# Substitutions in a minibinder against a MerR-type domain

The target was a bacterial protein containing a MerR-type helix-turn-helix domain.

Target sequence: MHEREHVKSRPVYVISVAAEITGLHPRTLRIYEERGLLTPVRRNRIRLYSDEDIERVRVIRQLIEAYRLNLAGVRLILEVHERLQVAHDGGDAVEWLIERILEGTRRE

The site was a largely helical surface toward its C-terminal end, mixing hydrophobic and charged side chains. The starting design, a 71-residue minibinder, lay against it with two helices.

Starting sequence: SMSVEELKKMKKDLEEIIKEIGQKYIKEAKEDGGDEDDIEDLENNYKSALNIYLELLDALIEEKEKEEEKS

Folding the sequences together gives this model.
């Protein structure tokens, strides 16, 4: 059973749709890719974004807005999240922590 | 829901990860001798953001410990 890999990591959205969903300009999504924040799949020279990529963009935006991080700082924070996930066997604890941080920033 | 012990382990792991990434980033910035503005901003911003995680975990641990102490 590969439902997690199939659903959330499935590349679905072309850049124009991903930009519309996230409320960003397509150029911003390309900058995120260039800075190592996103790695969309490429099929026939077309970038395709997954639901996981969309969620990652939302995290990036909230980190920038709430904590005034530049993109290099956001990349390091995302590296911390990934390593914390490995340390805790990809457990719900890391997702819970991320959600708590995002909830706090929404209450400005 | 996380237990106090799980939160404490996560905090300890986060402290170690912050130190490792901070050391890596500072070393890379010095070796490259490159973009000083980005490097300095990154050091300050990333440390501030990671300390927010630590403060959040401390608050949650205190809250959980008080709940466990209720009679």
């Amino acid at each position: 059973m590969h439902e997690r890999e199939h659903v959330k990591s499935r590349p679905v959205y072309v850049i124009s749709v991903a930009a519309e969903i996230t409320g960003l300009h397509p150029r911003t999504l390309r900058i995120y890719e260039e800075r190592g924040l996103l790695t969309p799949v490429r099929r026939n020279r077309i970038r395709l974004y997954s639901d996981e990529d969309i969620e990652r963009v939302r995290v990036i935006r909230q980190l920038i807005e709430a904590y005034r991080l530049n993109l290099a700082g956001v990349r390091l924070i995302l590296e911390v999240h990934e390593r914390l996930q490995v340390a805790h066997d990809g457990g719900d604890a890391v997702e819970w922590l991320i959600e708590r941080i995002l909830e706090g920033t929404r209450r400005e | 829901s996380m237990s106090v012990e799980e939160l404490k382990k996560m905090k300890k792991d986060l402290e170690e990860i912050i130190k490792e990434i901070g050391q890596k980033y500072i070393k890379e910035a010095k070796e490259d001798g490159g973009d000083e503005d980005d490097i300095e901003d990154l050091e300050n911003n990333y440390k501030s953001a990671l300390n927010i995680y630590l403060e959040l975990l401390d608050a949650l641990i205190e809250e959980k410990e008080k709940e466990e102490e209720k009679s």

All structures and binding effects here were computed, not measured in a laboratory. Each step was built on, and compared with, the best design so far. Residues cited below with numbers up to 60 belong to the binder, and those from 67 onward to the target.

## 1. p.Ile17Lys + p.Leu60Ile

Ile17, in helix 1, rested on the target's Val80, Arg83 and Leu84, while Leu60, in helix 2, touched Trp96. Computed binding went down, and the pair was dropped. The variant could not be placed reliably. A charge facing hydrophobic residues and an arginine may have been responsible.

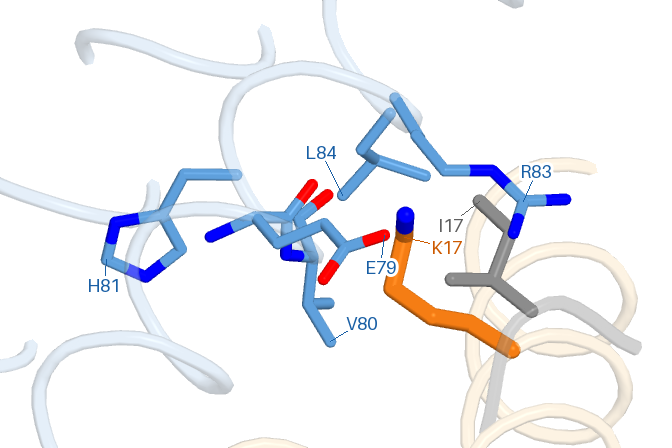
p.Ile17Lys laid onto the earlier pose near Val80, Arg83 and Leu84, with the old side chain gray, the new one orange and target residues blue. Dashes in these pictures mark polar contacts in a single prediction; the text goes by what most predictions agree on, which may be fewer bonds.

## 2. p.Asp13Thr + p.Tyr46Asn

Asp13 (helix 1) hydrogen-bonded to the target's His88, and Tyr46 (helix 2) lay against Leu76. The prediction was essentially unchanged, so neither was kept. Thr13 only grazed His88, while Asn46 still reached Leu76. New contacts elsewhere, including Tyr53 with Val80, may have offset the lost bond.

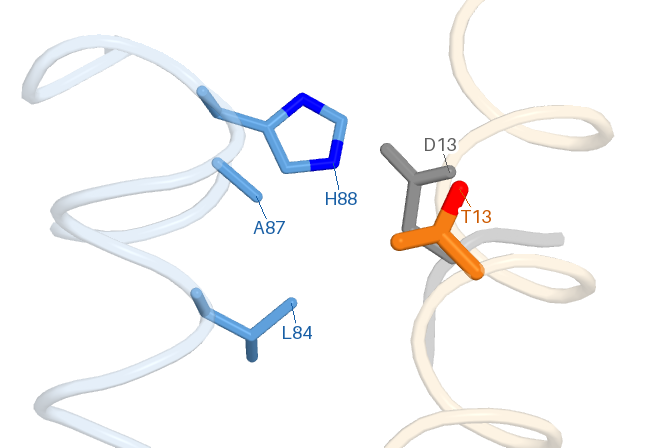
p.Asp13Thr beside Leu84, Ala87 and His88.

## 3. p.Ile21Lys + p.Leu60Met

Ile21, in helix 1, contacted the target's Glu79 and Val80, and Leu60 touched Trp96. The variant came out behind in the prediction. The binder shifted: Lys21 met Leu76 and formed a salt bridge with Glu79, while Met60 moved to Ala87 and His88. The bridge apparently could not make up for the disturbed hydrophobic packing.

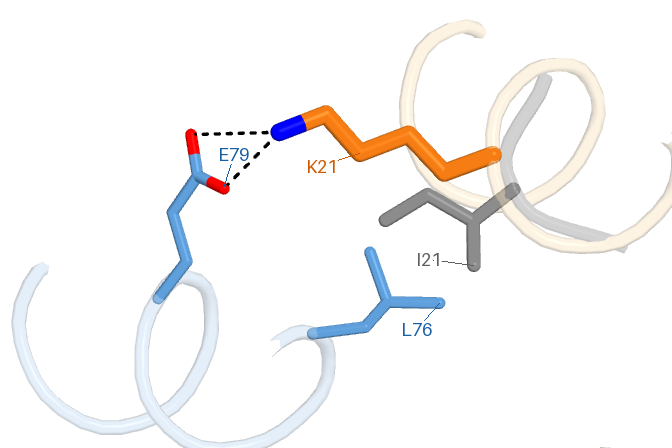
p.Ile21Lys near Leu76 and Glu79, with the old binder laid onto the new pose.

## 4. p.Asn45Gln + p.Leu60Glu

Asn45, in helix 2, only brushed the target's loop residues Leu69 and Asn70, and Leu60 leaned on Trp96. The pair was predicted to boost binding and was carried forward. Gln45 settled against Leu69, Asn70 and Gly73 and hydrogen-bonded to the Asn70 backbone, probably thanks to its extra length. Glu60 kept Trp96 and added a salt bridge with Arg100. Either could have contributed.

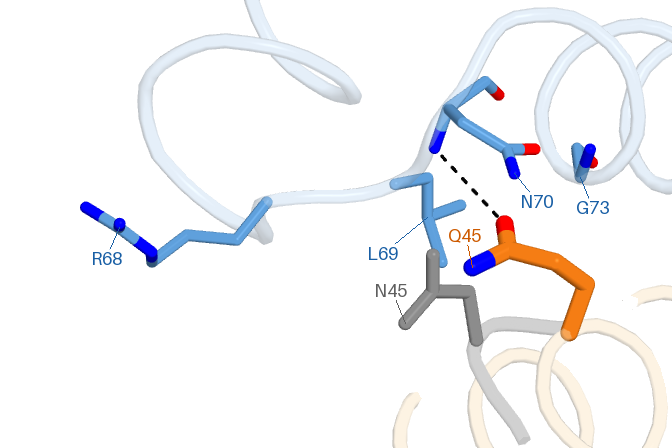
p.Asn45Gln beside Leu69, Asn70 and Gly73.

## 5. p.Glu20Ala + p.Leu57Phe

Glu20 (helix 1) formed a salt bridge with the target's Arg83, and Leu57 (helix 2) touched Trp96. Computed binding held level, and the pair was set aside. Ala20 had no lasting contact, while Phe57 reached Trp96 and Leu97. Either the bridge mattered little or the ring compensated.

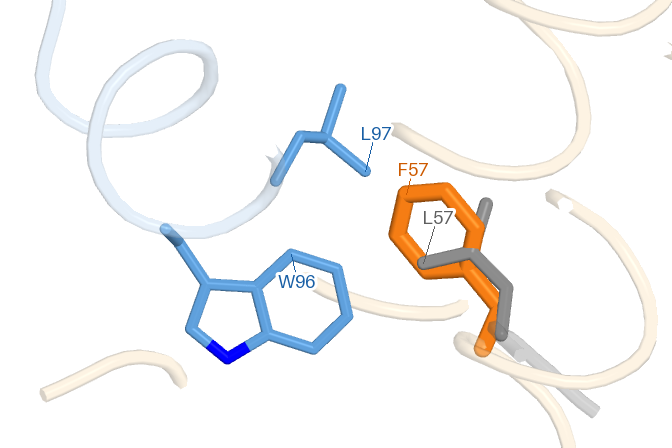
p.Leu57Phe beside Trp96 and Leu97.

## 6. p.Ile21Arg + p.Tyr53Glu

Ile21 covered the target's Leu76, Glu79 and Val80. Tyr53, in helix 2, lay against Ile77, Leu97 and Ile101 and hydrogen-bonded to His81. These substitutions were predicted to diminish binding sharply, and no dependable pose emerged. Both put charges against largely hydrophobic surface, where shedding water was probably costly.

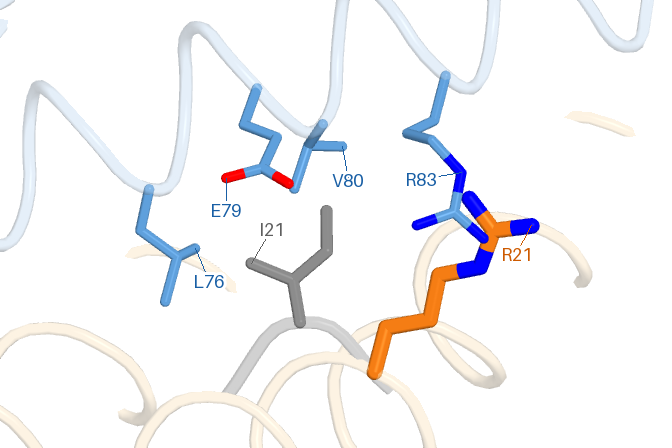
p.Ile21Arg laid onto the earlier pose near Leu76, Glu79 and Val80.

## 7. p.Tyr25Thr + p.Tyr53Ile

Tyr25, in helix 1, touched the target's Leu76 and hydrogen-bonded to Arg75 and Glu79, while Tyr53 bonded to His81 amid hydrophobic neighbors. The variant fell behind in the prediction. Thr25 lost steady contact, and Ile53 touched Ile77 and Val80 with no bond to His81. Both replacements probably lacked the reach to supply tyrosine's polar contacts.

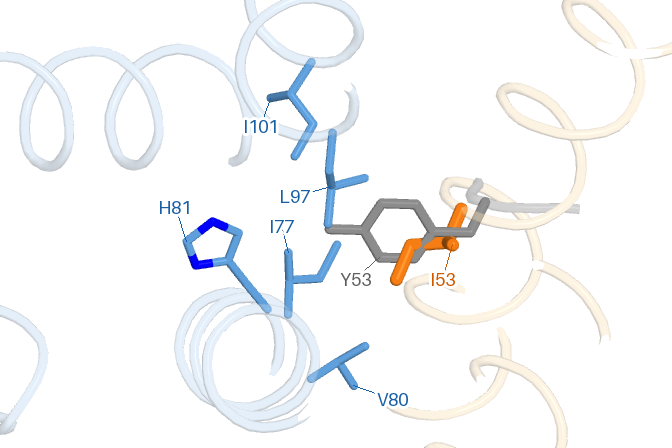
p.Tyr53Ile among Ile77, Val80, His81, Leu97 and Ile101.

## 8. p.Lys24Asn + p.Gln45Val

Lys24, in helix 1, formed a salt bridge with the target's Glu79, and Gln45 held the loop at Leu69 and Asn70. Computed binding declined, so both original residues stayed. Asn24 made no stable contact, and Val45 touched only Gly73. Losing the bridge, the backbone hydrogen bond or both was the likely cause.

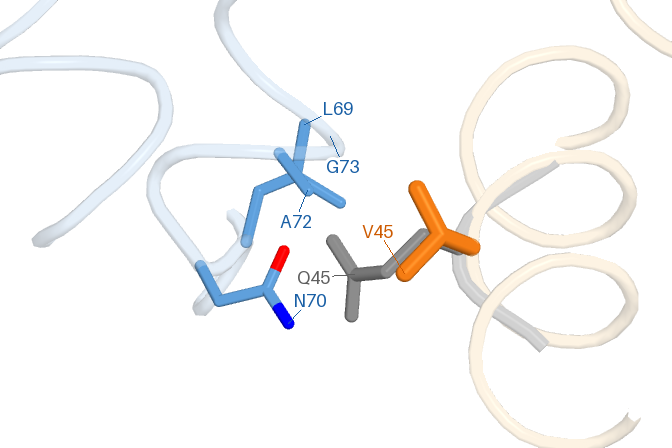
p.Gln45Val beside Leu69, Asn70 and Gly73.

## 9. p.Met10Val + p.Ser48Lys

Met10 (helix 1) rested on the target's Leu84, Ala93 and Trp96, while Ser48 (helix 2) scarcely reached Leu69. This variant came out ahead in the prediction and became the best design so far. Val10 sat against His88 and Val94, and nearby Glu6 gained a hydrogen bond to the Ala93 backbone. Lys48 lay along Leu69 and bonded to the Arg68 backbone. The smaller valine may have let helix 1 settle while the longer lysine secured the loop.

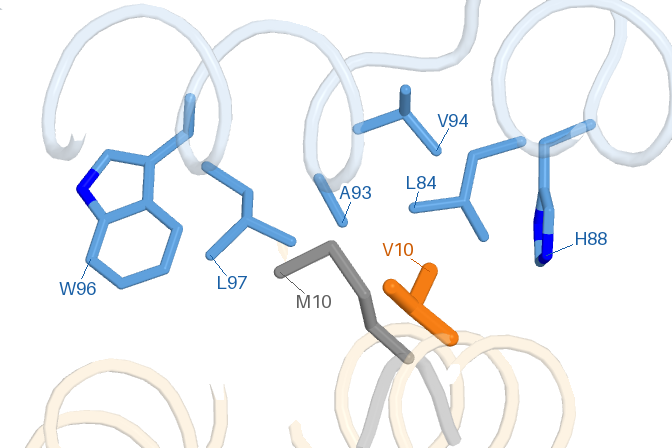
p.Met10Val among Leu84, His88, Ala93, Val94 and Trp96.

## 10. p.Val10Gln + p.Lys48Tyr

Val10 touched the target's His88 and Val94, and Lys48 engaged Arg68 and Leu69. Computed binding went down steeply. Gln10 contacted only Ala93, and Glu6 lost its bond there. Tyr48 met Tyr67 and Leu69 and bonded to the Tyr67 backbone. Since the loop remained engaged, the longer, polar residue at position 10 seemed the likelier cause.

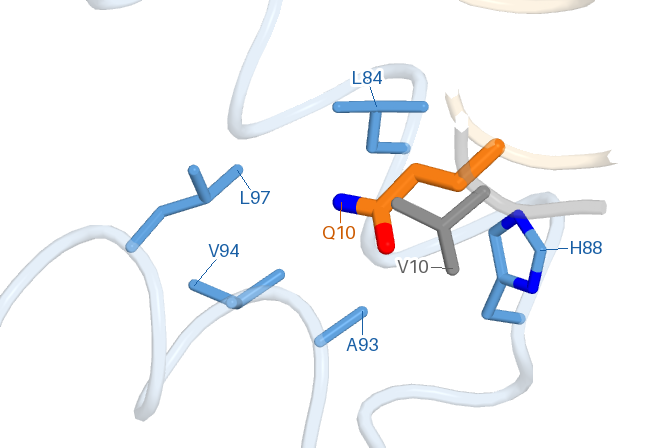
p.Val10Gln near His88, Ala93 and Val94.

## 11. p.Val10Met + p.Gln45Asn

Both substitutions restored starting residues, replacing Val10 at the target's His88 and Val94, and Gln45 at the backbone of Asn70 and Gly73. The reversal was predicted to diminish binding and was not adopted. Met10 spread across Leu84, His88, Ala93 and Trp96, but Glu6 again lost Ala93, suggesting crowding. Asn45 bonded to Asn70 but gave up Leu69 and the backbone bonds.

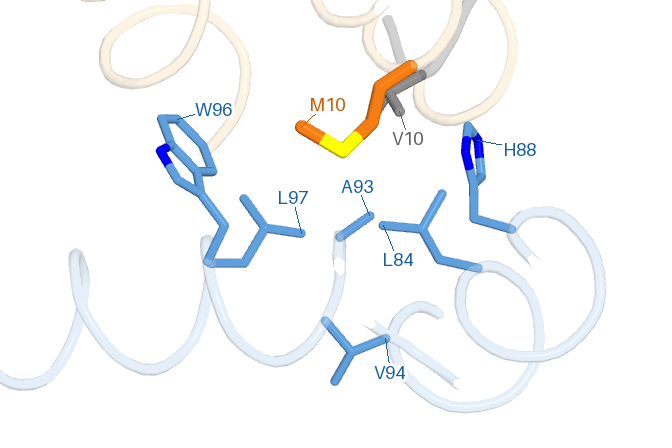
p.Val10Met among Leu84, His88, Ala93, Val94 and Trp96.

## 12. p.Asp13Thr + p.Leu57Tyr

Asp13 bonded to the target's His88, and Leu57 rested on Leu97. The prediction put this variant behind. Thr13 kept the bond and added Leu84, and Tyr57 added Trp96, but Leu7 left Trp96 and Glu28 lost a salt bridge with Arg75. Because threonine and phenylalanine had each appeared in neutral pairs, the tyrosine hydroxyl was a possible, unproven cause.

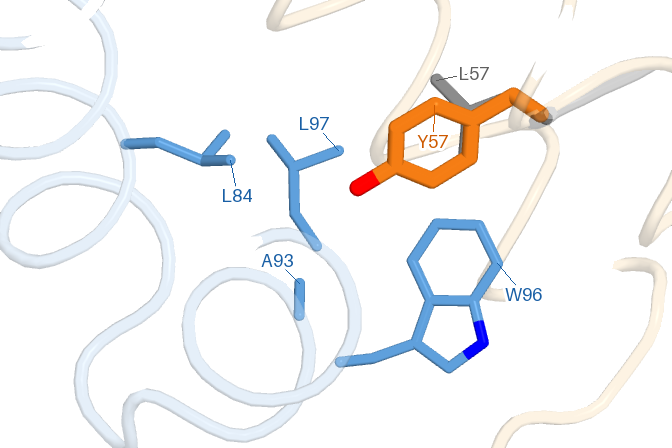
p.Leu57Tyr beside Trp96 and Leu97.

## 13. p.Tyr46Ile + p.Ala59Lys

In helix 2, Tyr46 touched the target's Leu76, while Ala59 had no lasting contact. Computed binding went up, and both substitutions were retained. Ile46 still touched Leu76, Lys59 stayed clear of the target, and Gln45 lost its packing against Gly73. These contacts did not explain the gain.

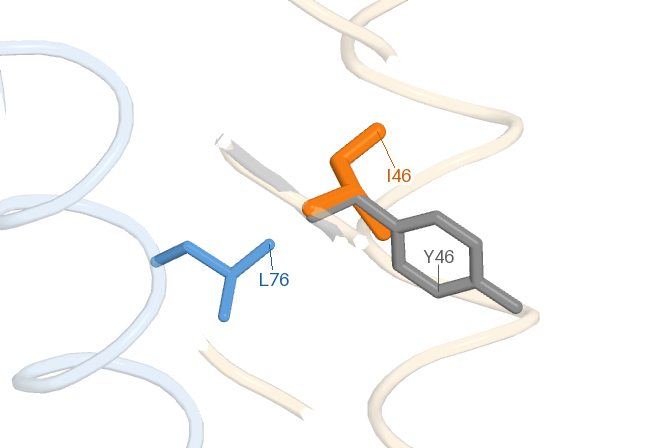
p.Tyr46Ile beside Leu76.

## 14. p.Lys19Pro + p.Tyr53Met

Lys19, in helix 1, had no regular target contact. Tyr53 bonded to the target's His81 and touched Ile77, Val80, Leu97 and Ile101. Predicted binding weakened. Met53 kept the hydrophobic neighbors but lost His81, and Pro19 remained out of contact. The missing bond could have been responsible, as could proline's tendency to disrupt helices.

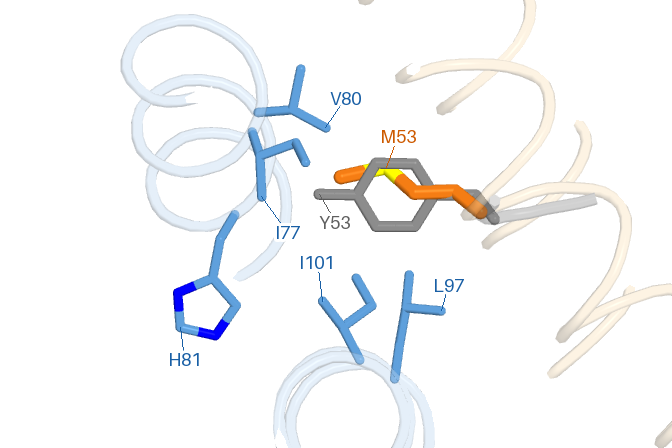
p.Tyr53Met among Ile77, Val80, His81, Leu97 and Ile101.

## 15. p.Met2Pro + p.Ile17Leu

Met2, in the N-terminal loop, touched the target's Asp92, Ala93 and Trp96, while Ile17 covered Val80, Arg83 and Leu84. The variant drew about even in the prediction and was not kept. Pro2 gave up Asp92, and Leu17 gave up Val80, which Leu14 picked up. Both nonpolar replacements apparently preserved enough packing.

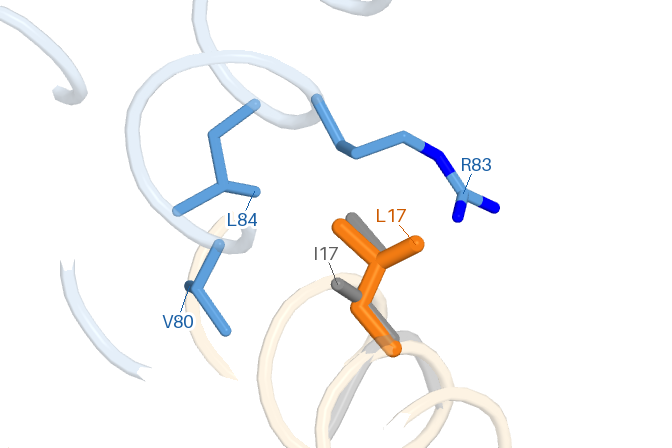
p.Ile17Leu beside Val80, Arg83 and Leu84.

## 16. p.Glu20Trp + p.Tyr53Gln

Glu20 paired with the target's Arg83, and Tyr53 bonded to His81 within its hydrophobic patch. Computed binding barely moved, leaving the best design so far in place. Trp20 lay against Arg83. Gln53 lost much of the packing but kept Leu97 and the His81 bond. This suggested that the bond mattered more than the ring, although Trp20 may have compensated.

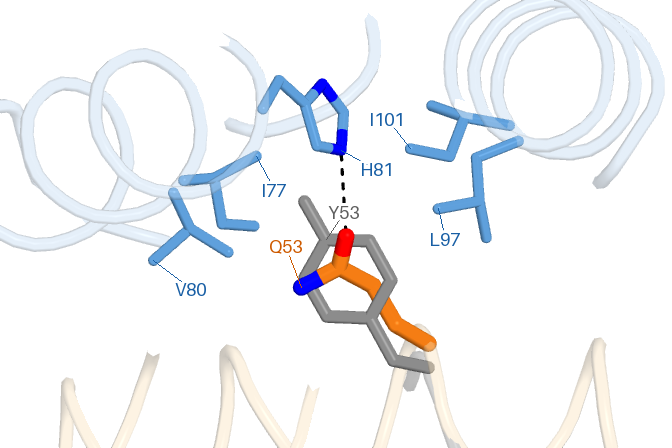
p.Tyr53Gln among Ile77, Val80, His81, Leu97 and Ile101.

## The final design and what the target wants

The best design overall came from step 13 and carried p.Met10Val + p.Asn45Gln + p.Tyr46Ile + p.Ser48Lys + p.Ala59Lys + p.Leu60Glu. Its predicted binding was far better than that of the starting design, and its interface was modelled with confidence.

Final sequence: SMSVEELKKVKKDLEEIIKEIGQKYIKEAKEDGGDEDDIEDLENQIKKALNIYLELLDKEIEEKEKEEEKS

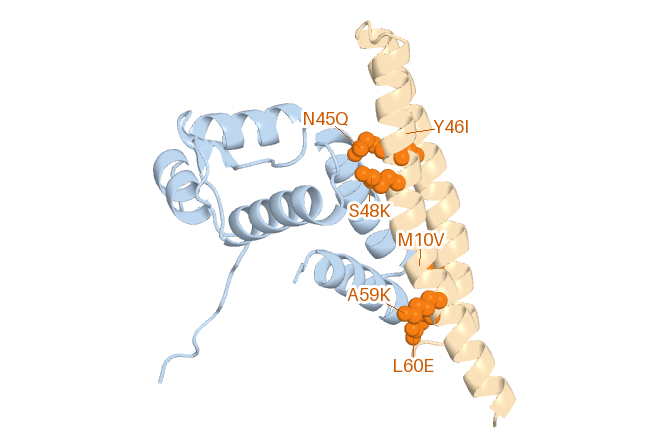
The final complex, with the target pale blue, the binder pale orange and side chains that differ from the start as orange spheres.

Substitutions were always paired, so individual roles remained inferences. The predictions favored nonpolar binder residues at positions 17 and 21, over the target's Leu76, Val80 and Leu84, and a compact one at 10, beside His88 and Val94. Position 53 did best with an uncharged side chain that hydrogen-bonded to His81.

Around this core, the predictions favored long polar side chains: Gln45 and Lys48 reaching the target's loop backbone, and Lys24 and Tyr25 engaging Glu79 and Arg75. Ile46 on Leu76 and Glu60 on Trp96 accompanied gains, though Glu60's bridge to Arg100 did not persist. Positions 2 and 20 appeared tolerant.

The predictions argued against charges at 17, 21 and 53, longer residues at 10, shorter ones at 24, 25 and 45, and possibly tyrosine at 57 or proline within helix 1.